Scientist: The target is the DUF370 domain-containing protein from Oenococcus oeni: MFDVIKSLLKTNDHVVINFSDSSSREIKKIERYPKNLDILVGTDTANFLIYFSTDKIVTVIPDAHTTHINPLNI

The starting nanobody, numbered sequentially, is: QVQLVESGGGLVQPGGSLRLSCAASGFTLSDYSTGWFRQDPGKEREFVAALSGDGSILAYADSVKGRFTISRDNAKNTLYLQMNNPKPEDTAVYYCARAGTRSLAVRVSEYAYWGQGTQVTVSS

Backbone model:
Amino acid sequence: MFDVIKSLLKTNDHVVINFSDSSSREIKKIERYPKNLDILVGTDTANFLIYFSTDKIVTVIPDAHTTHINPLNI
Amino acid sequence: QVQLVESGGGLVQPGGSLRLSCAASGFTLSDYSTGWFRQDPGKEREFVAALSGDGSILAYADSVKGRFTISRDNAKNTLYLQMNNPKPEDTAVYYCARAGTRSLAVRVSEYAYWGQGTQVTVSS
Repeated sequence: MFDVIKSLLKTNDHVVINFSDSSSREIKKIERYPKNLDILVGTDTANFLIYFSTDKIVTVIPDAHTTHINPLNI
Repeated sequence: QVQLVESGGGLVQPGGSLRLSCAASGFTLSDYSTGWFRQDPGKEREFVAALSGDGSILAYADSVKGRFTISRDNAKNTLYLQMNNPKPEDTAVYYCARAGTRSLAVRVSEYAYWGQGTQVTVSS
């Protein structure tokens, strides 16, 4: 999961992570917590640090102002 | 009746430590998001740290990263803020608060119940 989020952040300004507690955070940066690789530390778009286990992630949705061409722009 | 009572505030030297406690009554801490806010005179309350109701998600303001730790003791129905290596800019009235929801909350507007506040002063 960490590598998937990291990869999405290369092409998106942030991702929306929905958690098992029904909360949602717009995450612009992700790191592993030292000494426990199952804990992630996300920086949200308000610069709060969000600590969570990977098993608490329900969905990860790319949500960015993107400049790529939309082939269905009709 | 929902009550939140902070204690443990006071004067601390830079580089020292202080632990704030918040005794909750009228509700179970694990049923709601709970957290700590702080306020300087004449300013709005500022987010410090919070826990989700099930304790699975934690949030911190960037300004306290690596120095402050939120925790709770469900058996005592008590929320804690461990303040390590405090700085003069951490001087404020600290408030314990309960949100209206179980889901993690970080905004003042999401918090419905507040304690009286406890003063923390970090000497220069």

Colleague: All structures and binding effects here are computed predictions, not measurements.

Scientist: What does L58W do in the binder's CDR2?

Colleague: It is expected to help, and becomes the running best. Leu58 offers a backbone hydrogen bond to target Tyr51. Tryptophan keeps that and packs against target Ile39 and Tyr51, probably burying more hydrophobic surface. Binder Ala59 also gains contact with target Ile50, and binder Leu104 a backbone hydrogen bond to target Arg25.

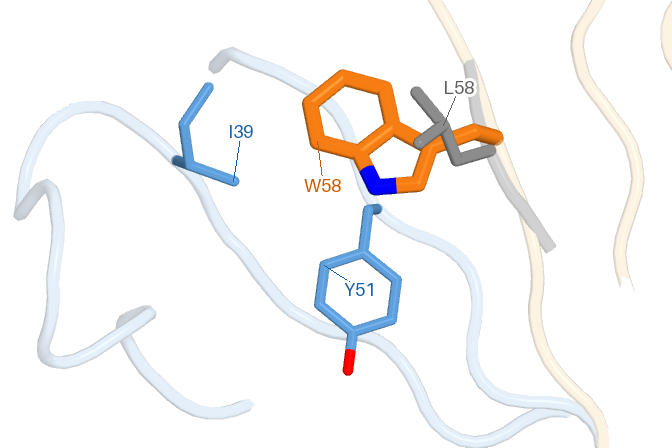
L58W beside target Ile39 and Tyr51, with the old side chain gray, the new one orange and target residues blue. Each close-up shows one of several predicted models, with close polar atoms joined by dashes; a bond that most other predictions lack is treated as absent in the text.

Scientist: And S109E, in CDR3?

Colleague: It is predicted to be neutral, so Ser109 stays. Neither side chain touches the target steadily, leaving the new charge without an evident partner.

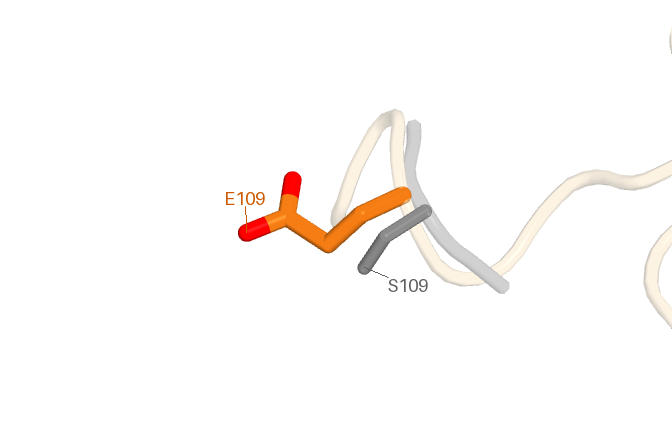
S109E, with no target residue close enough to draw.

Scientist: What about a smaller aromatic, W58F?

Colleague: Predicted affinity is lower. Phenylalanine keeps the hydrogen bond and packing with target Tyr51 but loses target Ile39. Tryptophan's larger ring system seems necessary to span both.

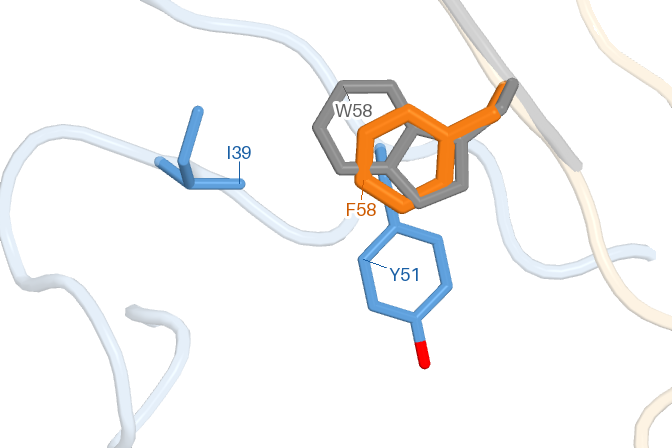
W58F with target Ile39 and Tyr51.

Scientist: How does L104W fare in CDR3?

Colleague: It scores far below the running best. Leu104 hydrogen-bonds through its backbone to target Asp21 and Arg25, and packs against target Ile50. With tryptophan, no reliable binding arrangement emerges, perhaps because the ring cannot fit there.

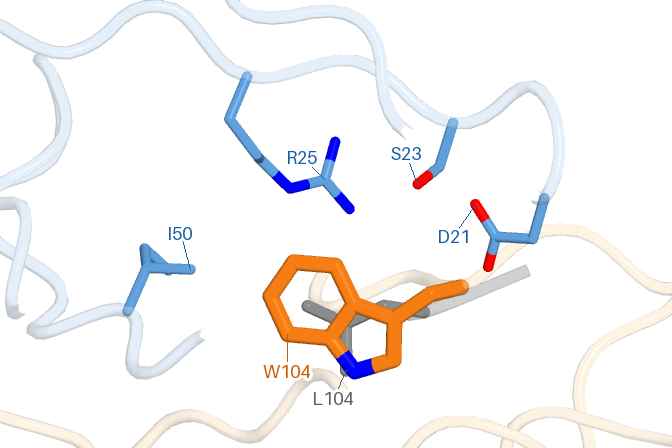
L104W with target Asp21, Ser23, Arg25 and Ile50.

Scientist: Suppose CDR2 takes S52R/I57V.

Colleague: The predicted effect is strongly negative. Binder Ser52 grazes target Asp21, while Ile57 rests against target Phe19, Asp21 and Phe52. Arginine might seem a good partner for aspartate, but this candidate cannot be placed confidently, and the pair alone doesn't reveal which mutation is responsible.

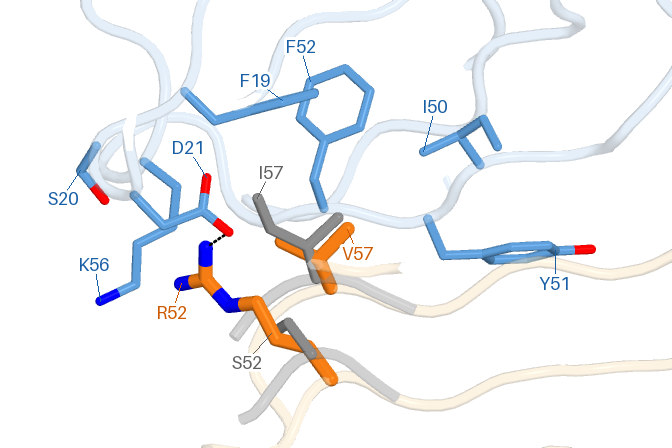
S52R/I57V with target Phe19, Ser20, Asp21, Ile50, Tyr51, Phe52 and Lys56.

Scientist: What happens with A59M in the same loop?

Colleague: It is expected to hurt badly. Ala59 touches target Ile50; methionine adds target Arg25, Phe48 and Leu49. However, binder Ser103 loses contact with target Ser23, and binder Leu104 its bond to Arg25. The longer side chain may crowd CDR3, so extra contacts need not mean a better fit.

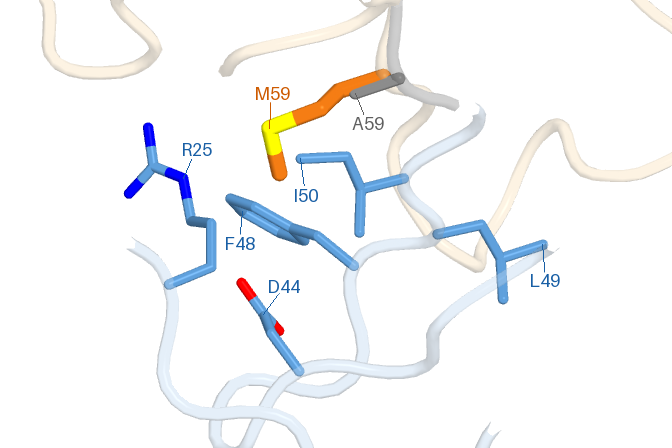
A59M with target Arg25, Asp44, Phe48, Leu49 and Ile50.

Scientist: And I57V by itself?

Colleague: Predicted affinity is much lower. Valine, one carbon shorter, retains target Phe19 and Phe52 but loses target Asp21. Binder Ser103 also stops packing against Asp21, and binder Asp54 sits near it, pairing like charges. Isoleucine's shape appears to organize this patch.

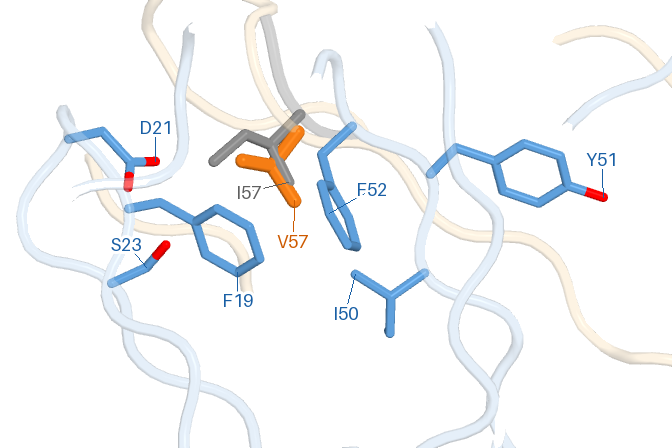
I57V with target Phe19, Asp21, Ser23, Ile50, Tyr51 and Phe52.

Scientist: How about R107S/Y111F in CDR3?

Colleague: The pair is predicted to be beneficial and joins Trp58 in the running best. Neither position touches the target steadily, before or after, and binder Leu104 loses its bond to target Arg25. The contacts don't explain the gain, and neither mutation can be credited separately.

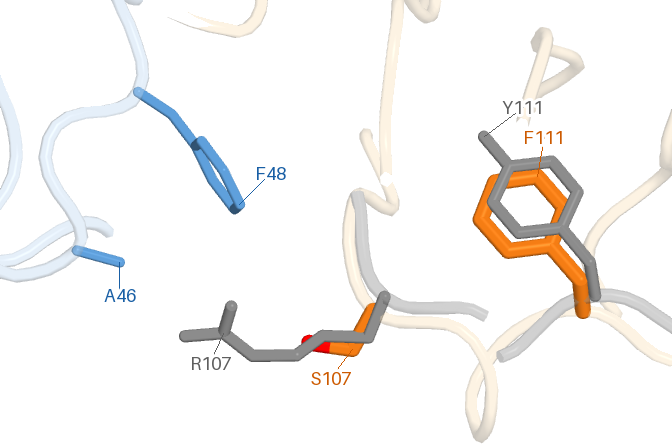
R107S/Y111F with target Ala46 and Phe48.

Scientist: What comes of I57M/V106M?

Colleague: That candidate scores far below the running best. Met57 keeps target Phe19 and Phe52 but loses Asp21. In CDR3, Val106 touches target Phe48, and methionine adds Arg25 and Ile50. Binder Leu104 regains its bond to Arg25, but both it and Ser103 lose their hydrogen bonds to Asp21. Either methionine could be shifting the loop.

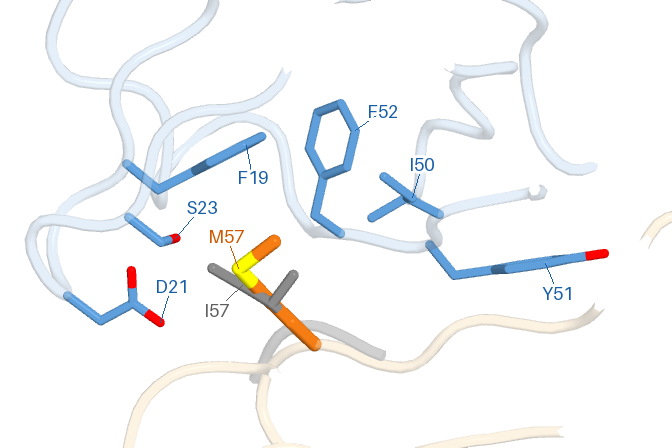
I57M with target Phe19, Asp21, Ser23, Ile50, Tyr51 and Phe52.

Scientist: Where does S52K/S56A land?

Colleague: It is predicted to be highly deleterious. Binder Ser52 lies at the edge of target Asp21, and binder Ser56 against target Lys56. After both CDR2 mutations, the complex has no dependable arrangement. Lysine may be too long for position 52, though its effect isn't isolated.

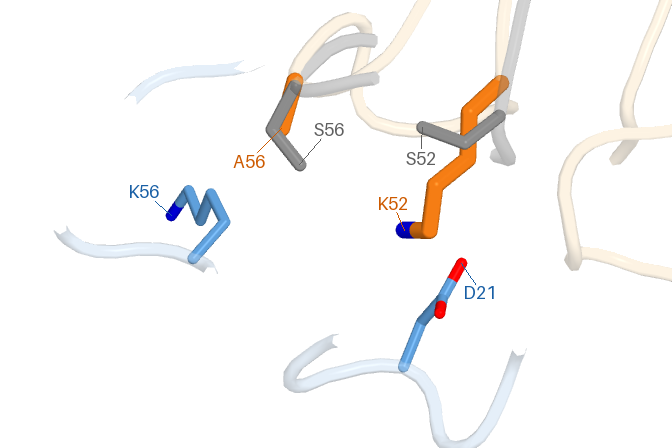
S52K/S56A with target Asp21 and Lys56.

Scientist: What does I57R do?

Colleague: It is expected to hurt severely. Isoleucine's packing against target Phe19, Asp21 and Phe52 gives way to an uncertain placement of the whole binder. A long, charged side chain probably suits this largely aromatic patch poorly, despite the nearby aspartate.

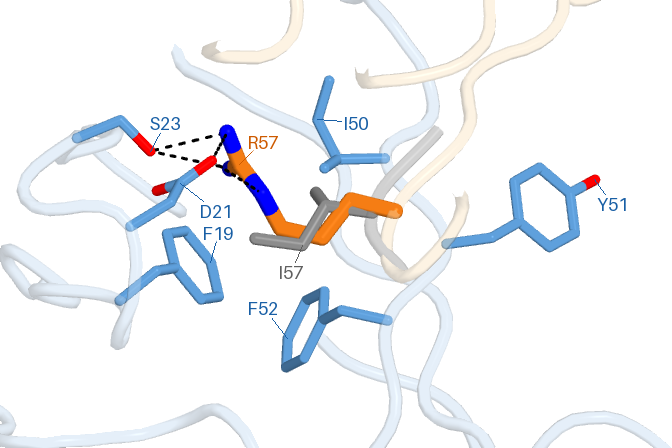
I57R with target Phe19, Asp21, Ser23, Ile50, Tyr51 and Phe52.

Scientist: And the combination S56A/L104I?

Colleague: Predicted affinity is far lower. Ala56 still touches target Lys56, and Ile104 keeps the backbone bond to target Asp21 while adding one to Arg25. Binder Ser103 loses its packing against Asp21. These modest shifts don't account for so large a drop or single out either mutation.

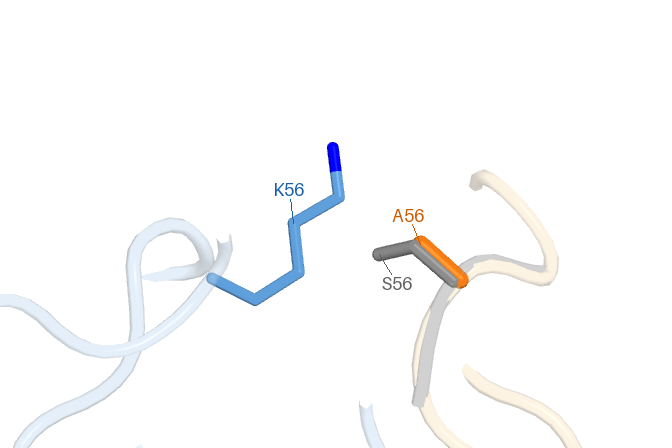
S56A with target Lys56.

Scientist: How does CDR3 respond to S103Y?

Colleague: The predicted effect is negative. Tyrosine still packs against target Asp21 and Ser23, but lacks serine's hydrogen bond to the Asp21 backbone. Binder Leu104 trades its Asp21 bond for one to target Arg25, and binder Asp54 approaches the like-charged Asp21. A small hydroxyl side chain seems to seat the loop better.

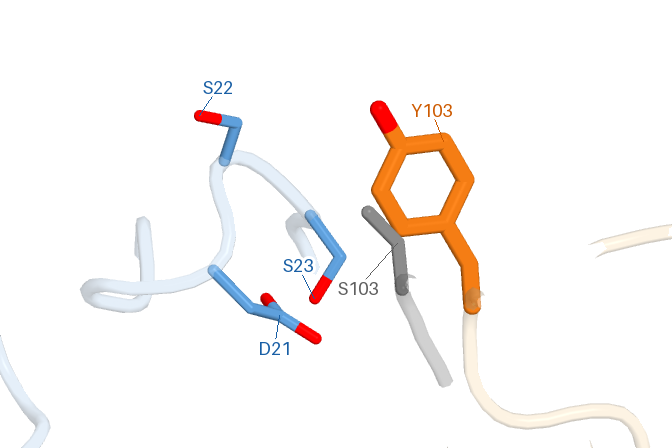
S103Y with target Asp21, Ser22 and Ser23.

Scientist: What if both loops get smaller side chains, with I57V/L104G?

Colleague: That is expected to hurt greatly. No credible complex emerges to preserve Ile57's packing or Leu104's backbone bond to target Asp21. Glycine may loosen CDR3, but I57V alone already carries a large predicted penalty, so glycine's share is unclear.

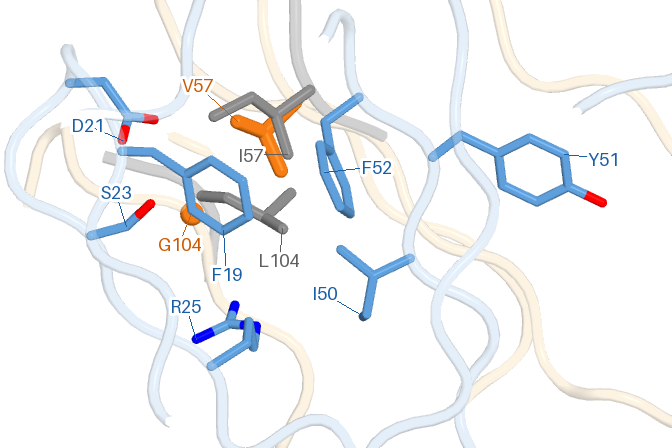
I57V/L104G with target Phe19, Asp21, Ser23, Arg25, Ile50, Tyr51 and Phe52.

Scientist: What about S56E in CDR2?

Colleague: Predicted affinity is higher, and the mutation is carried into the running best. Serine merely rests against target Lys56, which lies in a helix. Glutamate keeps that contact and forms a salt bridge, while binder Ile57 now touches the lysine too. Complementary charge is the likely reason.

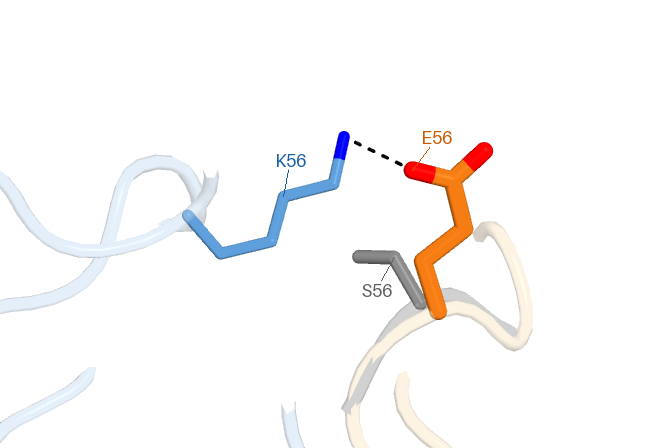
S56E with target Lys56.

Scientist: How does S52R/S103L compare?

Colleague: It scores far below the running best, and its position on the target is unresolved. Both binder serines adjoin target Asp21, and leucine cannot supply Ser103's side-chain hydrogen bond. Crowding is plausible, but the two effects can't be separated.

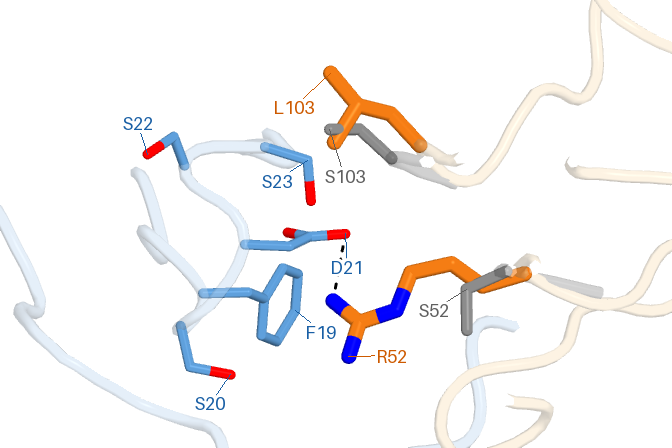
S52R/S103L with target Phe19, Ser20, Asp21, Ser22 and Ser23.

Scientist: And E56Y?

Colleague: It is predicted to be deleterious. Tyrosine packs against target Lys56, but the salt bridge disappears, as does binder Ile57's contact with the lysine. This supports the idea that charge matters more here than bulk.

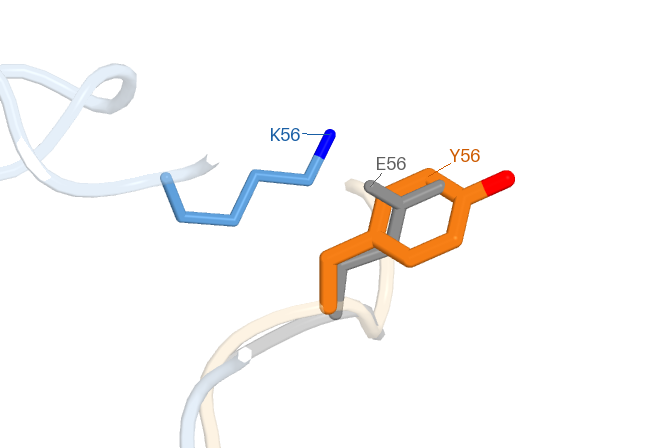
E56Y with target Lys56.

Scientist: What is the effect of S103T/E110N in CDR3?

Colleague: The predicted effect is sharply negative. Threonine retains a hydroxyl and packs against target Asp21 and Ser23, yet the hydrogen bond to Asp21's backbone is gone. Its methyl group may spoil the geometry. Binder position 110 has no steady target contact either way, but E110N could still contribute.

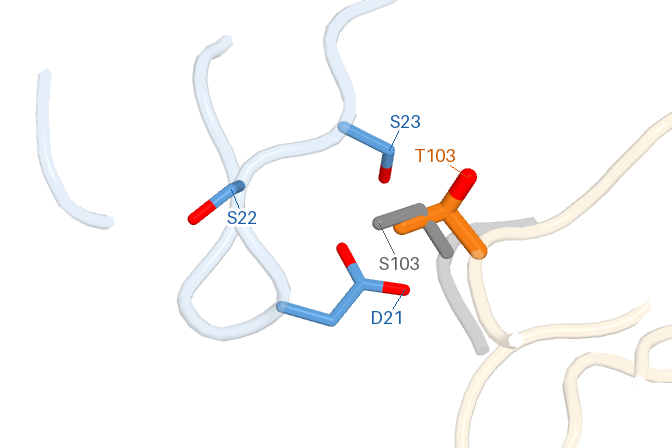
S103T with target Asp21, Ser22 and Ser23.

Scientist: Which design is best overall?

Colleague: The one carrying S56E/L58W/R107S/Y111F, which scores far above the start and has a confidently predicted interface: QVQLVESGGGLVQPGGSLRLSCAASGFTLSDYSTGWFRQDPGKEREFVAALSGDGEIWAYADSVKGRFTISRDNAKNTLYLQMNNPKPEDTAVYYCARAGTRSLAVSVSEFAYWGQGTQVTVSS

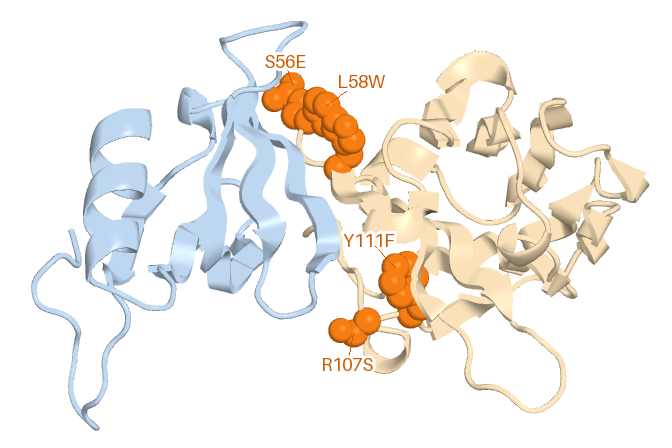
The final complex, with the target pale blue, the binder pale orange and side chains that differ from the start as orange spheres.

Scientist: So what does this target want from a binder?

Colleague: The predictions favor backbone pairing with a target strand: binder Trp58 with target Tyr51, and framework Tyr60 with target Leu49. Around that, CDR2 does best with an acid at 56 for target Lys56, isoleucine at 57 against target Phe19, Asp21 and Phe52, a large aromatic at 58 reaching target Ile39, and small alanine at 59 against target Ile50.

In CDR3, they favor serine at 103 and leucine at 104, both hydrogen-bonding to target Asp21. Binder Val106 and framework Phe47 cover target Phe48, and framework Lys65 rests on target Leu49, though none is varied alone. Ser107 and Phe111 are favored as a pair, for unclear reasons.

The predictions argue against replacing binder Ile57, adding bulk at 59, 103 or 104, or giving up the hydrogen bonds to target Asp21 for more packing. Long basic side chains at binder position 52 also look risky, though they appear only alongside other mutations.